# Minibinder mutations against a papain-family domain

The target was a peptidase C1A papain C-terminal domain-containing protein.

Target sequence: MQKDWRKEGIVSQVKDQGHCGSCWTFSTTGSLEAAYAQAFGKNISLSEQQLVDCAGAFNNFGCGGGLPSQAFEYIKYNGGLDTEEAYPYTAEDGVCKFSAENVAVRVIDSVNITLGAEDELKHAVAFARPVSVAFEVVDDFRFYNKGVYTSNSCGSTPMDVNHAVLAVGYGVEDGVPYWIIKNSWGSSWGDNGYFKMEFGKNMCGVATCASYPVVA

Starting minibinder: MKEPMLTPETMEELKAYVISKAPSLKELFDKRQYSKLTKDPDFKKYAREFLKKKGLDAMVEQIDLGFKLSQQ

This is the structural model for those sequences.
């Protein structure tokens, strides 16, 4: 009935994307950092900037947008993703500076959750690892600070979602089931950089763009 | 079998096609101004057109979704 991967020690620190439309890169690195910690018992920080600068050939356009699922394909094709330390985040589109000597993680496969299948998403979070997800941010969301977020304003279709994040668990609060979700707007936003969002209604499209990686 | 994948080679063809249809976009590509490029209606139009011509219709939805994930 409850899951929280943070309690397993595999969820990395909350990061801040700044003023670049790079949420997809933080969703990608967040899932990879968790998968790596799960597989190898080590916590690492991975380069969002490499994804911004280098993943253009895989339906990804830096600060102009992208998909975690396509980022995993880029990393697989490319032969890996550099550490954050070796390839720091600048929050702007840049020239690719990938170096094979600084690769920390390789991707061998990825799993896409069936569109709208929130129970499949729950199963993946329960039994596999944190999952990259997307949802629609509407105006009131930016002021979230605690509790279980719900909205009557957000849509639930692929056409509605506009922000990529990381599902790290689920639970129930006062009879309301919820997702535990890691954001990339810094640790001062929300509940130490996290939010809870109602589970069971595909709230704001949470189950429309979900995937997780298999690392080596 | 997984969905068709957009390869580096196909991305170069897409870029060339878009520039041939909207030459003013060459500067945005050259300067790597992707956040402006993905919001440009001619880029969206001609990228979708190219993908349909290549039989990559499934990728049109994925690319459109990717553009949306720059908004926050």
């Amino acid at each position: 009935m409850q899951k929280d991967w943070r309690k397993e020690g595999i969820v990395s620190q909350v990061k801040d994307q700044g003023h670049c439309g790079s949420c997809w890169t933080f969703s990608t690195t967040g899932s990879l950092e968790a998968a790596y910690a799960q597989a190898f018992g080590k916590n690492i920080s991975l380069s969002e900037q490499q994804l911004v600068d280098c993943a253009g050939a895989f339906n990804n356009f830096g600060c102009g947008g992208g998909l975690p699922s396509q980022a995993f394909e880029y990393i697989k094709y490319n032969g890996g993703l550099d550490t954050e330390e070796a390839y720091p985040y600048t929050a702007e589109d840049g020239v690719c500076k990938f170096s094979a000597e600084n690769v920390a993680v390789r991707v061998i496969d990825s799993v896409n959750i069936t569109l709208g299948a929130e129970d499949e998403l729950k199963h993946a979070v329960a039994f596999a690892r944190p999952v990259s997800v997307a949802f629609e941010v509407v105006d009131d969301f930016r002021f979230y600070n605690k509790g279980v977020y719900t909205s009557n304003s957000c849509g639930s279709t692929p056409m509605d979602v506009n922000h990529a994040v990381l599902a790290v668990g689920y639970g129930v609060e006062d009879g309301v089931p919820y997702w535990i979700i890691k954001n990339s707007w810094g640790s001062s936003w929300g509940d130490n950089g996290y939010f809870k969002m109602e589970f069971g209604k595909n709230m704001c499209g949470v189950a429309t763009c979900a995937s997780y990686p298999v690392v080596a | 079998m997984k969905e068709p994948m957009l390869t580096p080679e196909t991305m170069e063809e897409l870029k060339a096609y878009v520039i041939s249809k909207a030459p003013s976009l060459k500067e945005l590509f050259d300067k790597r101004q992707y956040s402006k490029l993905t919001k440009d209606p001619d880029f969206k139009k001609y990228a979708r057109e190219f993908l349909k011509k290549k039989g990559l219709d499934a990728m049109v939805e994925q690319i459109d979704l990717g553009f949306k994930l720059s908004q926050q």

All structures and binding outcomes below were predicted by computer, not measured.

## 1. I63T/G66K

Binder Ile63 lay against target Asn59, and binder Gly66 shared a backbone hydrogen bond with target Gly66. Predicted binding was essentially unchanged, so the starting design remained the current lead. Lys66 kept that bond and reached target Asn59, Leu67 and Gln70, while Thr63 made no stable contact. Gains and losses may have cancelled.

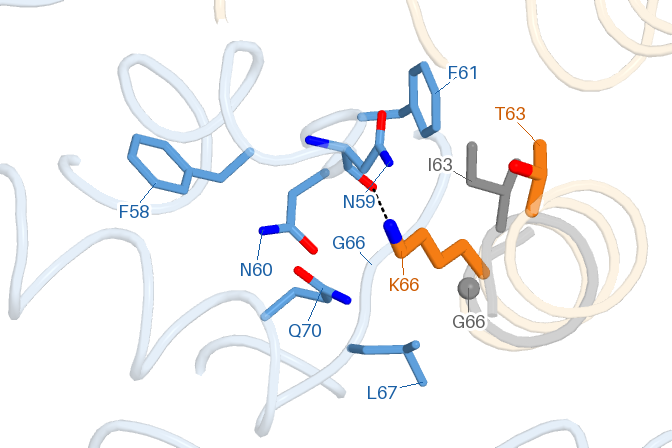
G66K/I63T (old side chains gray, new orange) beside target Asn59, Gly66, Leu67 and Gln70 (blue). In every panel, a dashed line is a polar contact in that particular model; the description keeps to bonds found in a majority of the models.

## 2. M11L/K68M/S70V

Binder Met11 touched target Ala57 and Phe61, while Lys68 and Ser70 hydrogen-bonded to the target backbone at Met159 and Gly64, respectively. The step was predicted to impair binding severely and was discarded. No reliable complex emerged; branched valine may have been too bulky beside the target's glycines.

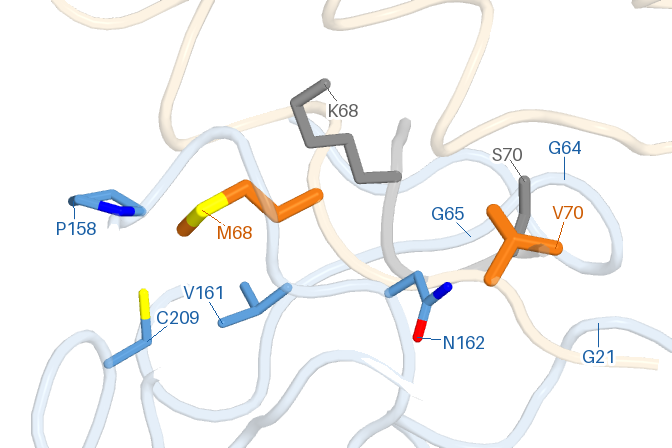
S70V/K68M near target Gly21, Gly64, Pro158 and Asn162.

## 3. L6N/S35Y/K68F

Binder Leu6, Ser35 and Lys68 met target Asn59, Cys63 and Met159, respectively. Predicted binding was greatly impaired, and the current lead stood. The binder could not be placed with confidence, leaving the cause unclear, although Lys68 had again become hydrophobic.

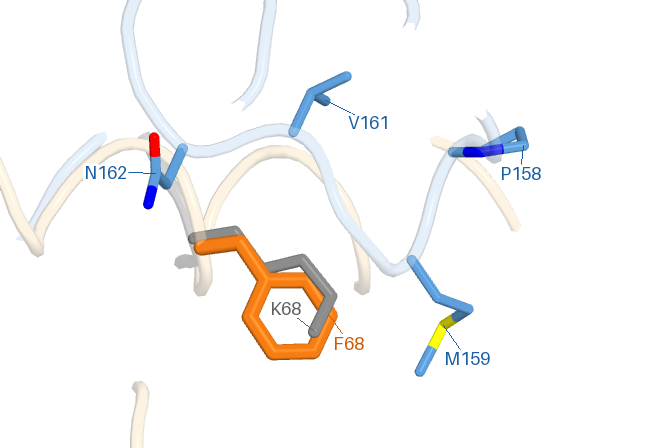
K68F beside target Pro158, Met159, Val161 and Asn162.

## 4. L6P/Q72N

Binder Leu6 touched target Asn59; Gln72 lay against target Val137, Asn162 and His163 and hydrogen-bonded to Gln17 and Arg142. The pair was predicted to improve binding and became the current lead. Pro6 met target Phe58, while Asn72 exchanged the Arg142 bond for bonds to target Asn162 and Trp185. These bonds, or a loop stiffened by proline, may have helped.

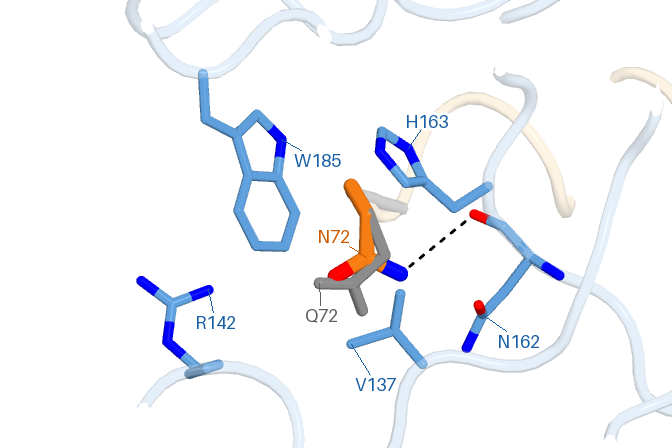
Q72N among target Val137, Arg142, Asn162, His163 and Trp185.

## 5. L65I/S70A/N72Q

Binder Leu65 contacted target Leu67 and Cys209, Ser70 touched target Gly64, and Asn72 bonded to target Asn162. Predicted binding improved, and all three mutations were carried forward. Ile65 additionally reached target Pro158 and Met159, Ala70 stayed against Gly64, and Gln72 recovered its bond to target Arg142. Since position 72 merely reverted, broader hydrophobic contact or alanine's preference for helices was a plausible explanation.

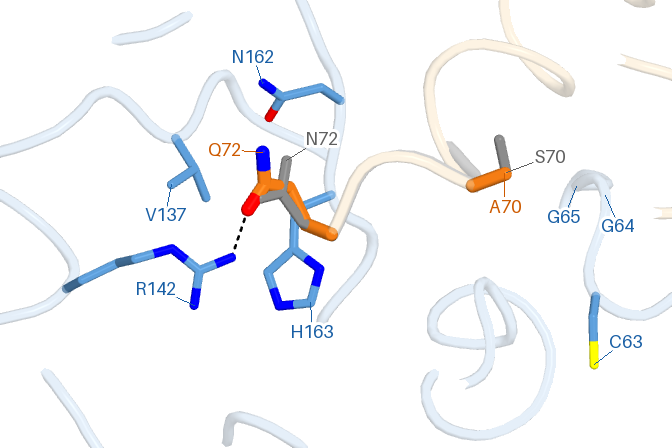
N72Q/S70A near target Gly64, Arg142, Asn162 and His163.

## 6. K68I/A70L/Q71K

In the binder's last helix, Lys68 lay along target Met159 to Val161, Ala70 against target Gly64, and Gln71 against target Asn162. A large impairment of binding was predicted, so the current lead stayed. No dependable structure resulted, but leucine, like valine earlier, may have crowded the target backbone.

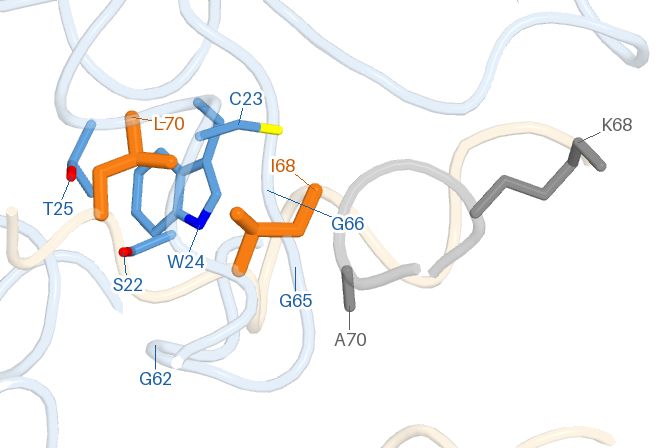
A70L/K68I overlaid on the earlier design's pose, near target Cys23, Trp24, Gly65 and Gly66.

## 7. E3D/R32F/Q72K

Binder Glu3 grazed target Asn112, Arg32 touched target Val95, and Gln72 bonded to target Arg142. These mutations were predicted to impair binding sharply and were dropped. Asp3 had no lasting contact, and Phe32 still met Val95. Lys72 placed a positive charge near target Arg142, suggesting repulsion.

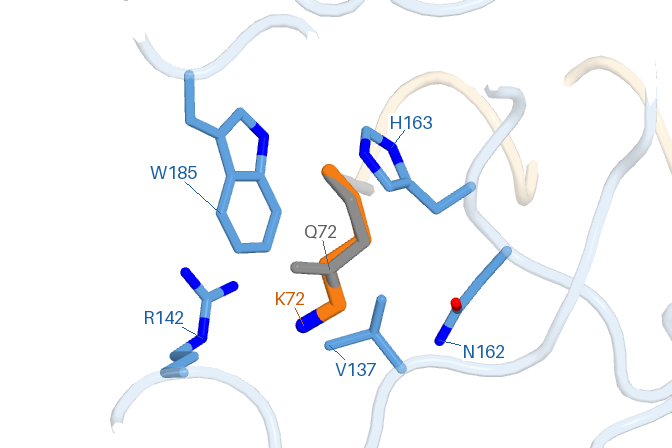
Q72K beside target Val137, Arg142, His163 and Trp185.

## 8. T38L/M59N

Binder Thr38 rested on target Phe61 and hydrogen-bonded to the target's Gly64 backbone; binder Met59 only brushed target Asn59. Predicted binding was severely impaired, leaving the current lead in place. The bound arrangement was uncertain, but replacing threonine's hydroxyl with nonpolar bulk would remove the hydrogen bond and might cause crowding.

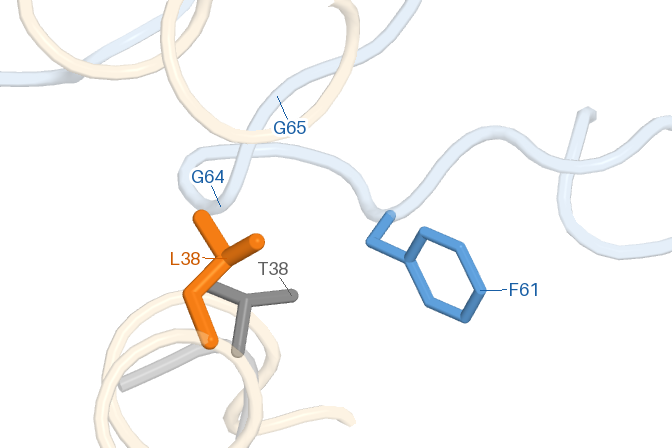
T38L overlaid on the earlier design's pose, beside target Phe61, Gly64 and Gly65.

## 9. K2A/A70G/Q71A

Binder Lys2 formed a salt bridge with target Asp109, while Ala70 and Gln71 touched target Gly64 and Asn162. The step was predicted to impair binding and was not kept. Neither new alanine held a contact, and Gly70 only skimmed the surface. Lost contacts and a more flexible helix could both have contributed.

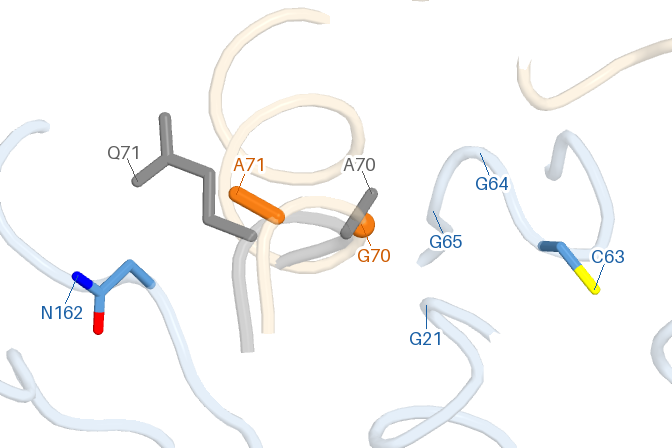
A70G/Q71A near target Gly21, Cys63, Gly64 and Asn162.

## 10. P6A/Q62I/D64N

Binder Pro6 touched target Phe58 and Asn59, while Gln62 and Asp64 met target Leu67 and Met159. Impaired binding was predicted, and the current lead held. Ala6 retained only Phe58, Ile62 shifted to target Gln70, and Asn64 scarcely reached Met159, suggesting looser packing overall.

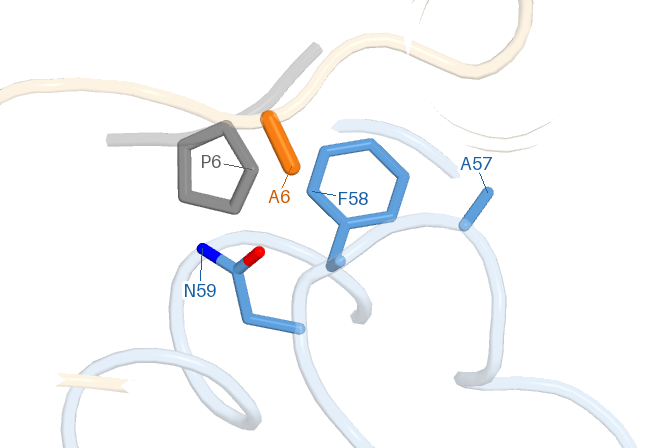
P6A beside target Ala57, Phe58 and Asn59.

## 11. E61L/Q71E/Q72N

Binder Glu61 grazed target Met159, Gln71 touched target Asn162, and Gln72 bonded to target Gln17, Arg142 and Trp185. Predicted to improve binding, this combination became the current lead. Leu61 settled against Met159, a suitable nonpolar partner, and Glu71 stayed on Asn162. Asn72 kept glutamine's hydrogen-bond partners and added target Asn162 and His163. Both packing and bonding may have helped, though neither was tested alone.

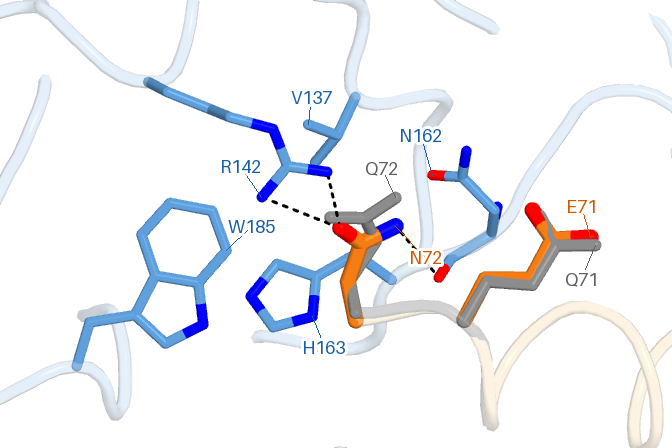
Q72N/Q71E among target Arg142, Asn162, His163 and Trp185.

## 12. P6F/L69I/N72E

Binder Pro6 touched target Phe58 and Asn59, Leu69 lay across target Val161 to His163, and Asn72 held its hydrogen-bond network. The mutations were predicted to impair binding greatly and were discarded. Phe6 added target Ala57, but Ile69 retained only target Asn162. Glu72 gained a salt bridge to target Arg142 while losing bonds to Asn162, His163 and Trp185. Charge pairing apparently could not offset the losses.

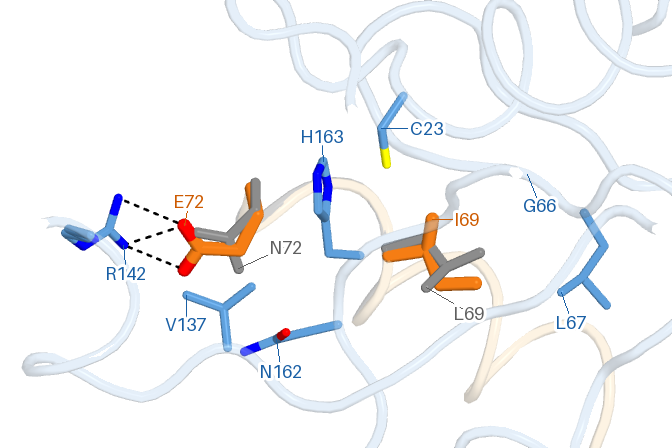
N72E/L69I near target Leu67, Arg142, Asn162 and His163.

## 13. P8E/I63Q

Pro8, in the binder's first helix, contacted target Ala57, Phe58 and Tyr77; binder Ile63 touched target Asn59 and Phe61. Improved binding was predicted, making this the current lead. Glu8 retained only Ala57, whereas Gln63 kept both neighbours and hydrogen-bonded to Asn59. Pairing the amides may have helped, although a contribution from Glu8 could not be excluded.

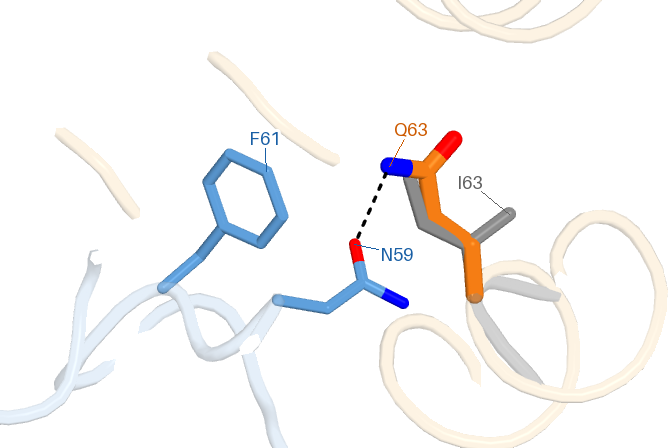
I63Q beside target Asn59 and Phe61.

## 14. R32Y/Y34F/N72R

Binder Arg32 bonded to the target's Gly94 backbone, Tyr34 touched target Phe61 and Asp93, and Asn72 sat against target Val137, His163 and Trp185. Predicted binding was heavily impaired, and the step was dropped. Tyr32 lost the backbone bond, while Phe34 kept its neighbours. Arg72 moved to target His19 and Cys20, abandoning most of the network, perhaps because it was too long and positively charged for that site.

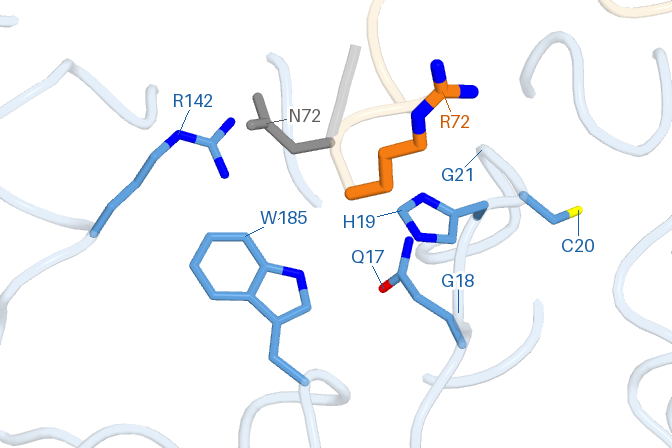
N72R near target Gln17, His19, Cys20 and Arg142.

## 15. M5K/I65V/K68R

Binder Met5 touched target Phe58, Ile65 met target Leu67 and Pro158, and Lys68 lay along target Met159, Asp160 and Asn162. Little change in binding was predicted, so the current lead remained. Val65 kept isoleucine's partners, and Lys5 and Arg68 formed salt bridges with target Glu73 and Glu136, respectively. The contacts did not explain the lack of gain, though shedding water can offset charge pairing.

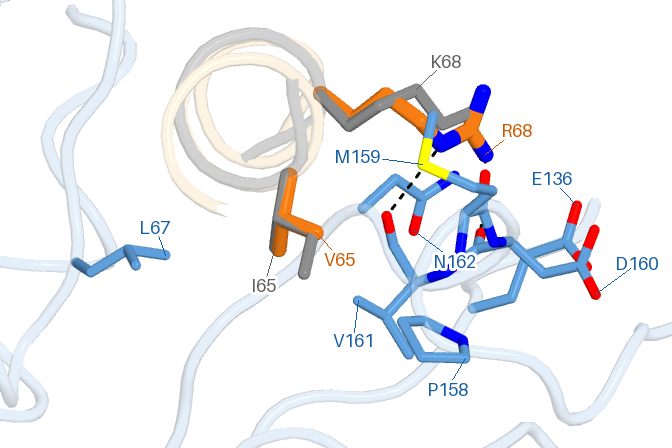
K68R/I65V near target Leu67, Glu136, Pro158 and Met159.

## Final design and target preferences

The best design came from step 13 and was predicted to bind far better than the start. It carried L6P/P8E/E61L/I63Q/L65I/S70A/Q71E/Q72N.

Final sequence: MKEPMPTEETMEELKAYVISKAPSLKELFDKRQYSKLTKDPDFKKYAREFLKKKGLDAMVLQQDIGFKLAEN

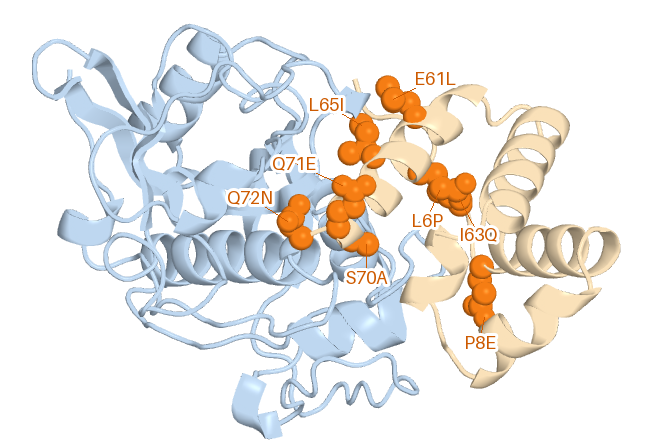
The final complex, with the target pale blue, the binder pale orange and side chains differing from the start as orange spheres.

The predictions favored an interface carried by the binder's last helix and terminal residue. Nonpolar side chains at binder positions 61, 65 and 69 covered target Leu67, Pro158, Met159 and Val161, while binder Gln63 offered an amide to target Asn59. Binder Met11, Tyr34, Thr38, Phe43 and Phe67 surrounded target Phe61, with Thr38 also bonding to the target backbone.

On the binder, the predictions preferred a neutral amide at 72, a small alanine or serine at 70, and a long, positive side chain at 68. They disfavored either charge at 72, bulk or glycine at 70, hydrophobic residues at 68, isoleucine at 69 and leucine at 38. Because every step combined mutations, each preference remained an inference.